# Side-chain changes in a nanobody designed against a phosphatase-domain protein

The target was a tyrosine specific protein phosphatases domain-containing protein, possibly represented by a single domain.

Target sequence: MSGYPPGPFEIQWALVDELAKSPRPGYPERQGIGTDEVDVWIEKIRGMGIKSIICFLSDDQLPFYSGLPSGLIQYYRDAGFDVAHIPEDDYKTPPLSEEGVRESVTSFERLQKPVLVHCSAGLARTGMAIDAILFS

Starting nanobody (numbered sequentially along the chain): EVQLVESGGGLVQPGGSLRLSCAASGYSISTLAMGWYRQAPGKGREFVAAILGYDRFLYADSVKGRFTISRDNSKNTVYLQMNSLRAEDTAVYYCAARRSGETGPDYWGQGTQVTVSS

Structure prediction before any mutation:
Amino acid sequence: MSGYPPGPFEIQWALVDELAKSPRPGYPERQGIGTDEVDVWIEKIRGMGIKSIICFLSDDQLPFYSGLPSGLIQYYRDAGFDVAHIPEDDYKTPPLSEEGVRESVTSFERLQKPVLVHCSAGLARTGMAIDAILFS
Amino acid sequence: EVQLVESGGGLVQPGGSLRLSCAASGYSISTLAMGWYRQAPGKGREFVAAILGYDRFLYADSVKGRFTISRDNSKNTVYLQMNSLRAEDTAVYYCAARRSGETGPDYWGQGTQVTVSS
Repeated sequence: MSGYPPGPFEIQWALVDELAKSPRPGYPERQGIGTDEVDVWIEKIRGMGIKSIICFLSDDQLPFYSGLPSGLIQYYRDAGFDVAHIPEDDYKTPPLSEEGVRESVTSFERLQKPVLVHCSAGLARTGMAIDAILFS
Repeated sequence: EVQLVESGGGLVQPGGSLRLSCAASGYSISTLAMGWYRQAPGKGREFVAAILGYDRFLYADSVKGRFTISRDNSKNTVYLQMNSLRAEDTAVYYCAARRSGETGPDYWGQGTQVTVSS
């Protein structure tokens, strides 16, 4: 049950050794995601030296990880990452609220680097956050 | 590649207003995240404001409520409206751009001088 083929579009640096972006672990599965999928992703980001995670998954998306005993955010923390959880609904225009943009910047300033940012597909919400962080 | 040309700087009295322009060429500004930085004499370059994709805005605390960033896609230009100007706003203002959501290089304009003085 391999959830993540290797590839530059899955996990990549926006700023080498400082800021990375990714789809969520187990993407595009939407239910029953557990340790098999998440651990593969965690090992990849650990190999990149990632220390912190900014996660935009909404309350509607966290239940996709029903295979994890305490949910995804706690699973990240138990794995040793600092985590900023900034819930933002998927499929909105703009992808992030004004508060979400601001929290992305302040969280990046506070968190241990390198920081990985993800939403669901790693495109819209993540892309806007990356832009905000790199401008600030 | 992207080329950026700032204009609109000048001398203005405290409390006055100026509007800076950043005309882009090489790419449509609809595919860019764009912003303004400034550098006062003897200081480092400081973030001022950015306009991201979908017209989402970010402002430095020191300018919030006084400065407004906007864009006009038909003129491929980004603006910085500066109101209630203060002496500490005196600086060279630089336009910067990057392709939205990409890891490519930053692009910078040449800068335009803003001086707030009686």

All structures and effects on binding described here came from computation, and none was measured experimentally.

## 1. G35F/R56L

Predicted affinity fell sharply with G35F/R56L, and no reliable complex was modelled. Binder G35, in CDR1, had grazed target F135, so a phenylalanine may have crowded that ring. In CDR2, R56 had lain against target P94, S97, E98, V101 and M128 and hydrogen-bonded to the L96 backbone, which a leucine side chain cannot do. The two effects could not be separated, and the starting sequence remained the working design.

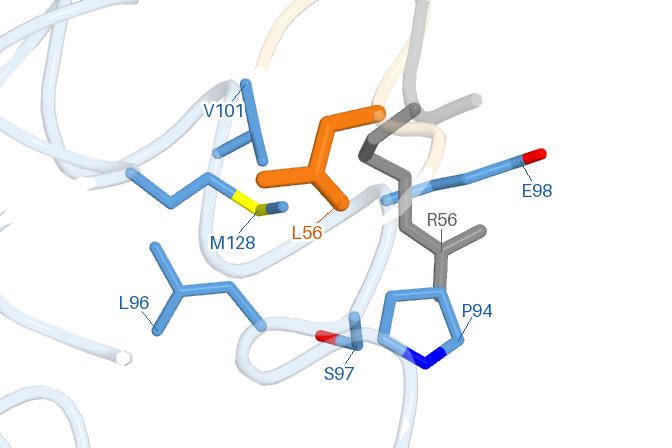
R56L overlaid on the earlier complex near target P94, L96, E98 and M128, with the old side chain gray, the new one orange and target residues blue. Only one of the repeated predictions is pictured each time, with dashes for its possible hydrogen bonds; only those that persist from model to model count as bonds in the text.

## 2. G35L/R99S

G35L/R99S was predicted to be strongly deleterious and was discarded. Binder G35 and the CDR3 residue R99 had only brushed target F135 and D131, respectively, and the variant gave no dependable binding mode. Both substitutions at position 35 added bulk, suggesting little room beside F135, although neither was tested alone.

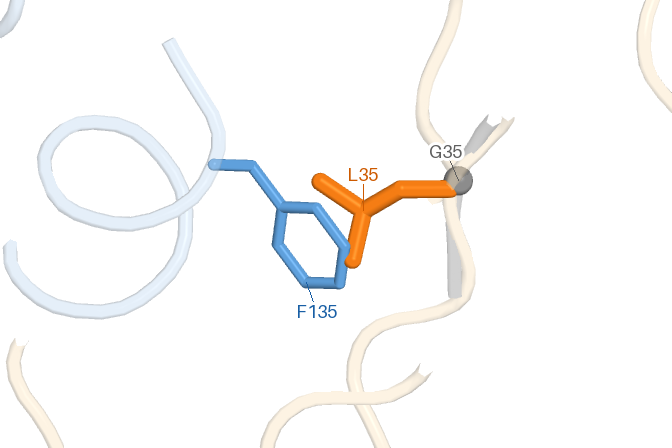
G35L overlaid on the earlier complex beside target F135.

## 3. G53A/F57P/S100M

Predicted binding was improved by G53A/F57P/S100M, which became the working design. In CDR2, position 53 went from grazing target M128 to resting on Y4, and P57 met target E98, where F57 had made no lasting contact. In CDR3, M100 remained peripheral, lightly touching target Y4 and D131. Binder Y54 lost contact with M128, and binder K64 approached the like-charged target R102. Alanine and proline both restrict the backbone and may have steadied CDR2, but no change could be credited individually.

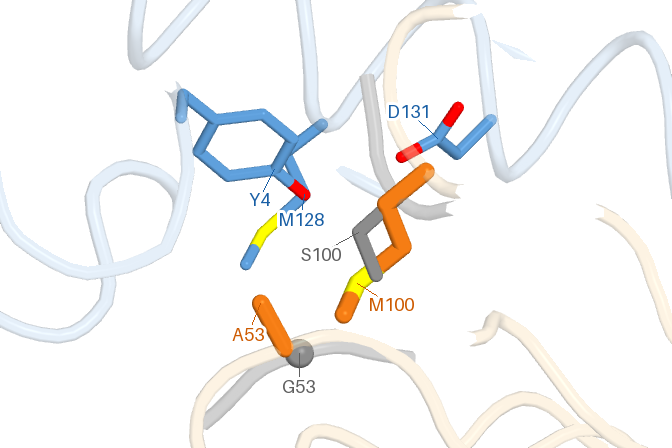
S100M and G53A with target Y4, M128 and D131.

## 4. M34V/A50S/L58R

M34V/A50S/L58R was predicted to be very harmful, yielded no credible complex and was dropped. Binder M34 had been marginal to target F135, whereas A50 had sat against that ring and L58 against target V105 and A132. Placing a hydroxyl and a positive charge on these nonpolar surfaces plausibly cost more than shortening residue 34.

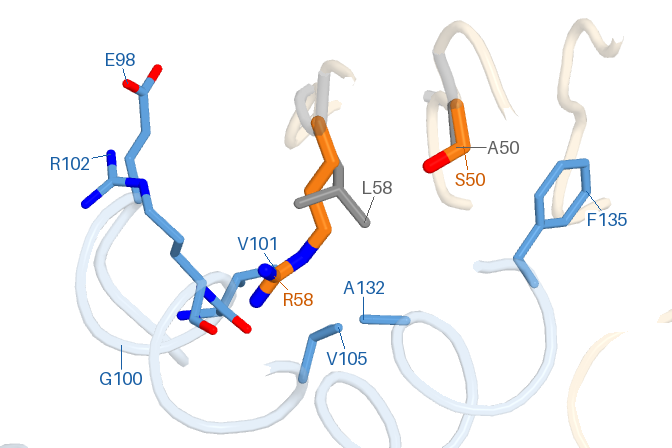
L58R and A50S overlaid on the earlier complex near target V101, R102, V105, A132 and F135.

## 5. Y54N/R99P

With Y54N/R99P, predicted binding was greatly reduced, and the working design stood. Binder Y54 had hydrogen-bonded to target S2 and G3 and covered T93, P94 and P95, while R99 had no persistent partner. The variant could not be placed with confidence. Either the loss of the tyrosine contacts or distortion of CDR3 by proline could have contributed.

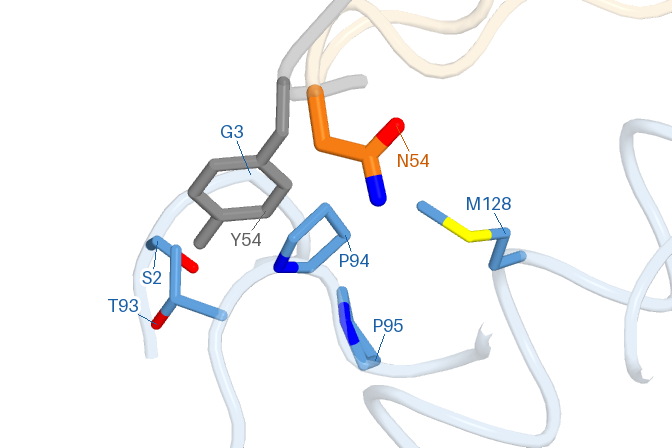
Y54N overlaid on the earlier complex near target S2, G3 and T93–P95.

## 6. G101F/D106F

Predicted affinity rose with G101F/D106F, and both CDR3 changes were carried forward. Position 101 kept its backbone hydrogen bond to target D131 and now laid a ring over G127 and M128. Binder D106 had made no stable contact, whereas F106 nestled against target L134 and F135. Both rings thus covered nonpolar parts of the target helix, a likely source of the gain. A salt bridge between binder R56 and target E98 disappeared, as did the unfavorable approach of binder K64 to target R102.

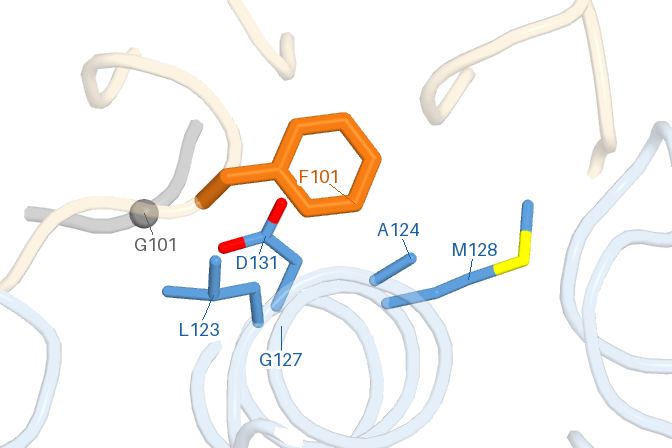
G101F with target L123, A124, G127, M128 and D131.

## 7. A97V

A97V was predicted to be harmful and was not kept. Alanine and valine alike barely reached target F135, and binder R56 regained its salt bridge with target E98, so the contacts did not explain the decline. A branched residue may have fitted poorly at the base of CDR3.

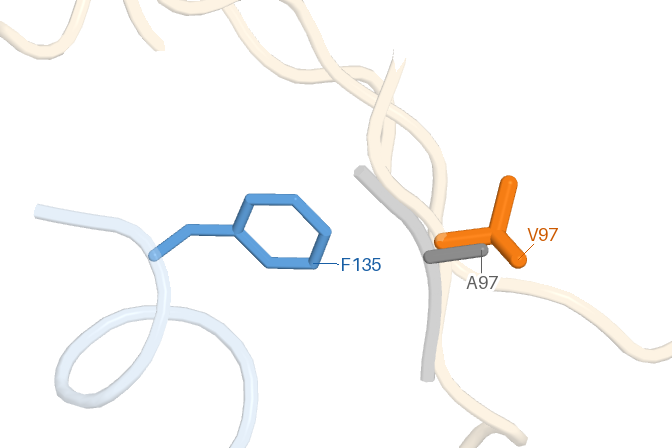
A97V beside target F135.

## 8. T103F

T103F was predicted to be neutral, and threonine was retained. Binder T103 had contacted target Q12 and A14, with a hydrogen bond to Q12. Phenylalanine gave up Q12 and spread across A14, K21 and I130. Elsewhere, binder R56 paired with target E98 and binder L58 met V105, but binder R98 lost its salt bridge to D131, F106 left target L134, and K64 again neared target R102. Gains and losses apparently cancelled.

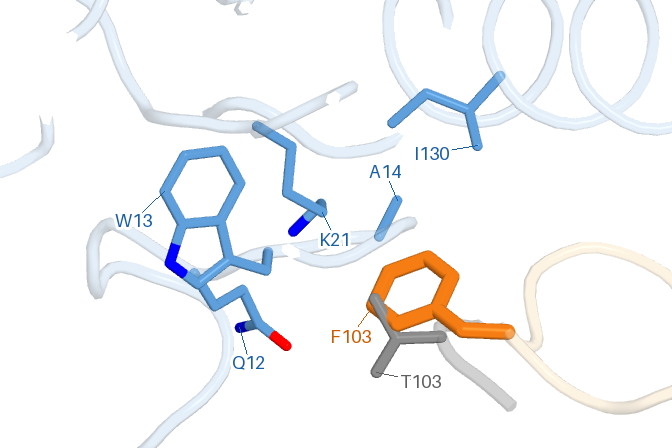
T103F with target Q12, A14, K21 and I130.

## 9. I29V/Y54G

I29V/Y54G was predicted to be beneficial and became the working design. Position 29 in CDR1 had no regular target contact before or after. Removing the tyrosine surrendered packing on target T93, P94 and P95, leaving G54 just within reach of P94. However, binder A53 now settled on target M128 and binder A33 on D131, while binder R98 lost L134. Glycine may have let CDR2 sit closer to the helix, though a contribution from V29 was not excluded.

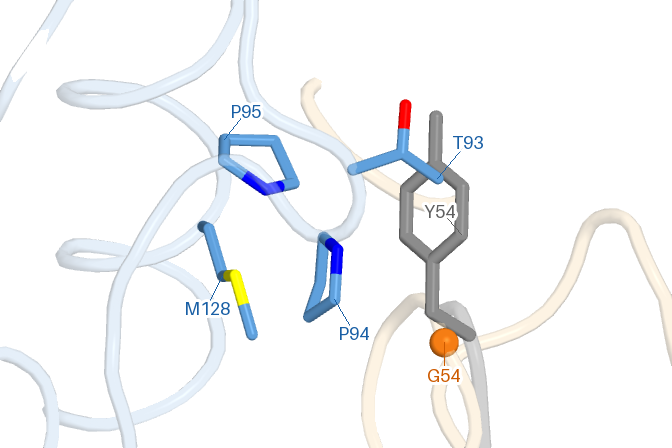
Y54G with target T93, P94, P95 and M128.

## 10. G54I/A97V

Predicted affinity fell steeply with G54I/A97V, and neither change was kept. Binder I54 reached target T93 and P94, while V97 lost the faint contact with F135. Binder L52 gained target M128, but A53 lost it, and binder R56 lost both S97 and its hydrogen bond to the L96 backbone. Isoleucine may have displaced CDR2, compounding the penalty predicted earlier for A97V alone.

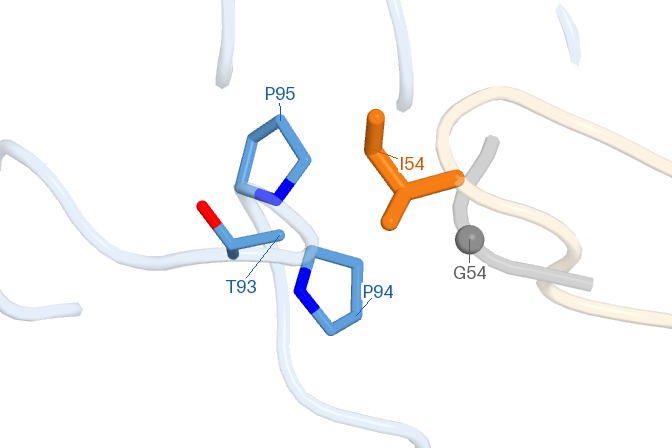
G54I with target T93, P94 and P95.

## 11. R98Y

On its own, R98Y was predicted to be severely deleterious, so arginine stayed. Binder R98 had formed a salt bridge with target D131 while lying against F135, and the variant produced no trustworthy complex. Tyrosine offers nonpolar surface but no positive charge, suggesting that this CDR3 site depended on the charge and flexible reach of arginine.

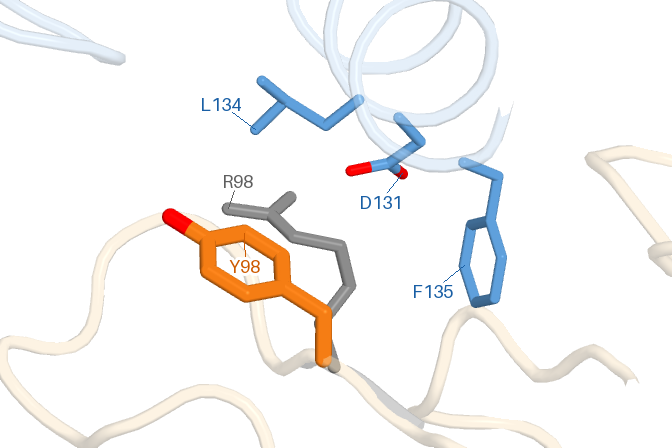
R98Y overlaid on the earlier complex near target D131, L134 and F135.

## 12. F101M

Predicted binding was essentially unchanged by F101M, and the working design kept phenylalanine. Methionine preserved the backbone hydrogen bond to target D131 and the packing on G127 and M128, exchanging P95 for A124. Binder L52 gained target M128, and binder T103 lost packing on Q12. The site appeared to accept a large hydrophobic side chain whether or not it was aromatic.

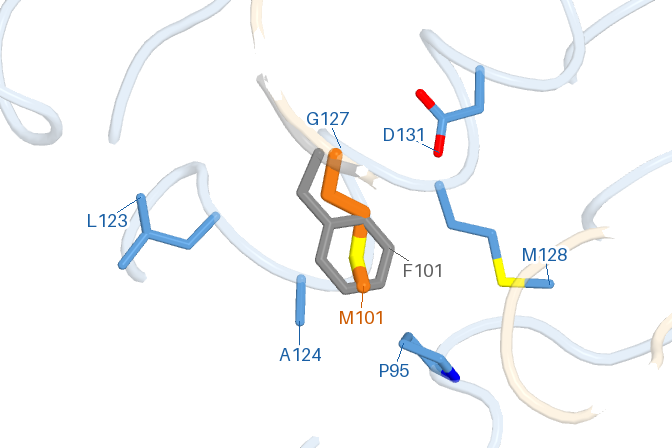
F101M with target P95, A124, G127, M128 and D131.

## 13. A53G/R99Y

A53G/R99Y reduced predicted binding and was set aside. Binder A53 had rested on target M128, whereas glycine only skimmed M128 and P94. Position 99 remained at the fringe of target D131 with either side chain. Loss of the alanine methyl group was the more evident explanation, but it was not isolated.

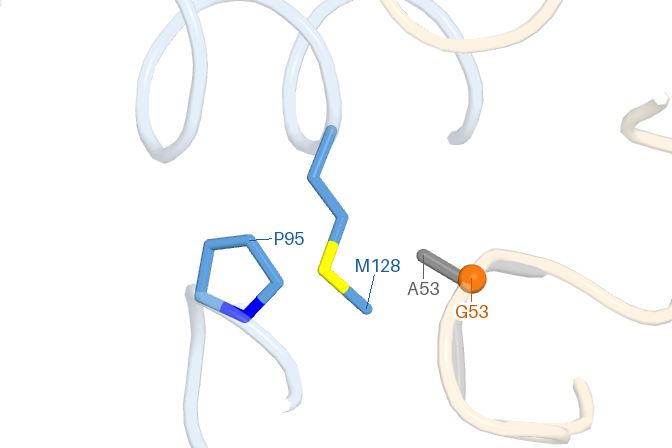
A53G with target P95 and M128.

## 14. T103L

T103L was predicted to be helpful and entered the working design. Leucine forfeited the threonine's hydrogen bond to target Q12 but maintained packing on Q12 and A14 and extended it to K21. A medium-sized aliphatic group probably suited the alanine and the hydrocarbon portions of the longer side chains on these strands. Unlike phenylalanine, it fitted without disturbing other binder contacts.

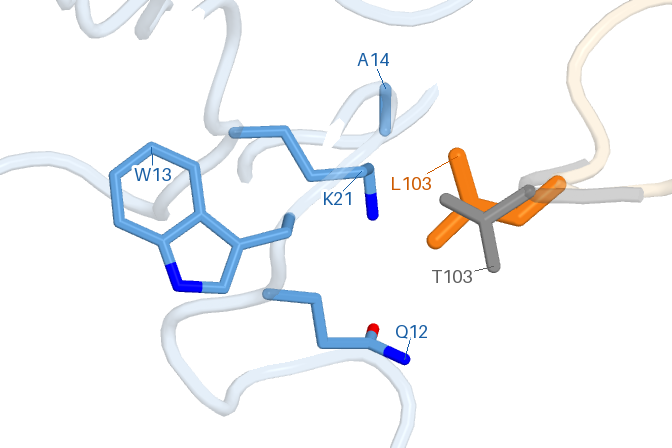
T103L with target Q12, W13, A14 and K21.

## 15. A53V/L58V/M100E

A large fall in predicted affinity followed A53V/L58V/M100E, which gave no convincing complex and was abandoned. Valine may have been too bulky where binder A53 met target M128, and too short to replace L58 across target V101, V105 and A132. E100 also put a negative charge at a position bordering target D131. Their separate contributions were unresolved.

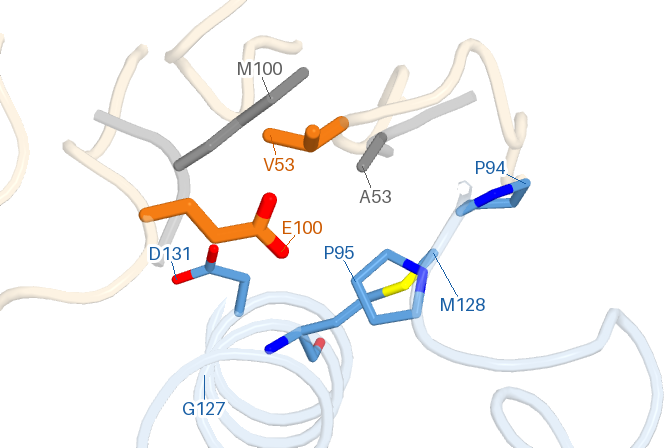
A53V and M100E overlaid on the earlier complex near target P94, P95, M128 and D131.

## 16. F106L

F106L was predicted to be highly deleterious, and phenylalanine was retained. Binder F106 had spanned target L134 and F135, but leucine reached only F135. Hydrophobicity alone therefore seemed insufficient, with the broad, flat ring apparently needed to cover this end of the helix.

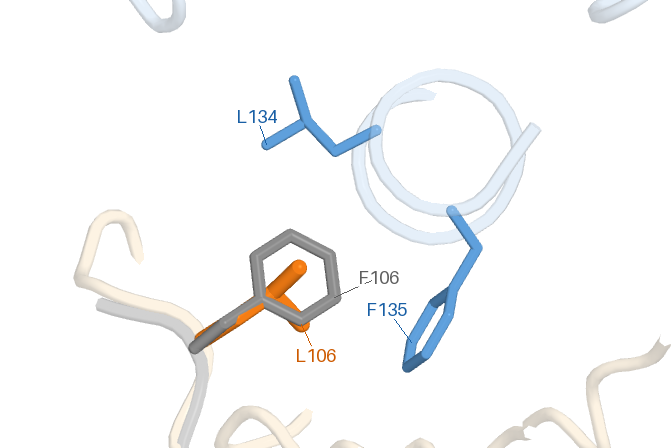
F106L with target L134 and F135.

## 17. R56V/E102S

R56V/E102S was predicted to be harmless but offered no advantage and was not adopted. Binder V56 kept target P94, E98 and M128 and added V101, while losing S97 and the hydrogen bond to L96. Binder P57 regained target E98, and position 102 went from no steady contact to grazing D131. The arginine's hydrogen bond thus appeared dispensable in this setting, hinting that G35F was the greater liability in design 1.

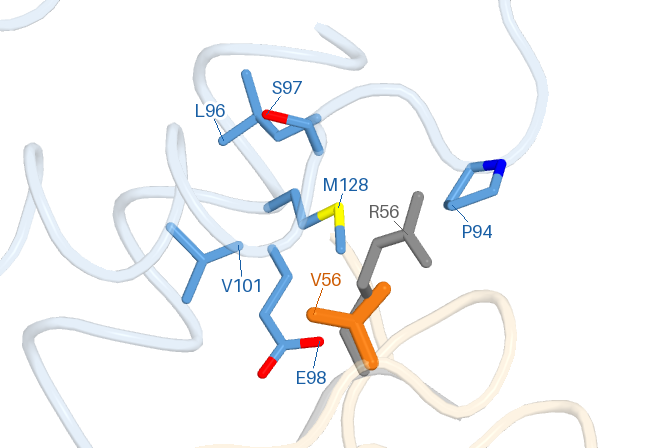
R56V with target P94, L96, S97, E98, V101 and M128.

## 18. T31S/A53G/M100E

Predicted binding was reduced by T31S/A53G/M100E, which was not carried forward. Position 31 in CDR1 stayed clear of the target, and position 100 remained marginal to target D131, although glutamate could have introduced repulsion. As in design 13, G53 made only glancing contact with target P94 and M128. This recurrence supported a role for the alanine without proving it.

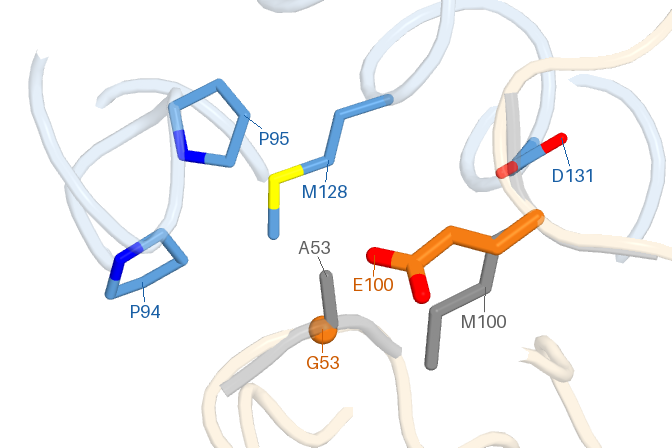
A53G and M100E with target P94, P95, M128 and D131.

## Final design and target preferences

Design 14 was the best overall, differing from the start by I29V/G53A/Y54G/F57P/S100M/G101F/T103L/D106F. Its interface was modelled with confidence, and its predicted binding was greatly improved.

Final sequence: EVQLVESGGGLVQPGGSLRLSCAASGYSVSTLAMGWYRQAPGKGREFVAAILAGDRPLYADSVKGRFTISRDNSKNTVYLQMNSLRAEDTAVYYCAARRMFELGPFYWGQGTQVTVSS

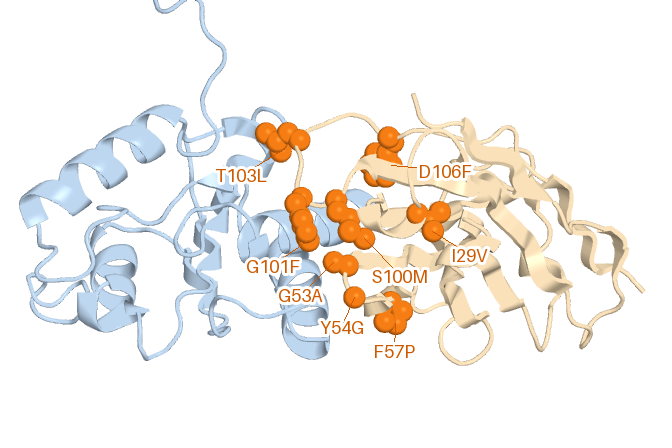
The final complex, with the target pale blue, the binder pale orange and side chains that differ from the start shown as orange spheres.

The predictions favored close, largely nonpolar coverage of the target helix bearing M128, D131 and F135. Target F135 was surrounded by binder A33, Y37, F47, A50, R98 and F106, with Y37 hydrogen-bonding to its backbone. Target D131 was best served by arginine at binder position 98 and a backbone hydrogen bond from position 101. Position 106 favored an aromatic ring spanning target L134 and F135, and position 101 accepted phenylalanine or methionine over G127 and M128.

Around this core, the models favored leucine at binder position 103 against target Q12, A14 and K21, and retained L52 and L58 on the patch formed by target V101, V105 and A132. Alanine at 53 and glycine at 54 appeared to suit the approach to target M128, while position 56 tolerated arginine or valine.

The clearest changes to avoid, each predicted to be harmful alone, were R98Y, F106L and A97V. Evidence from combined changes also argued, less firmly, against bulk at binder position 35, glycine or valine at 53, isoleucine at 54, polar residues at 50 and 58, and glutamate at 100.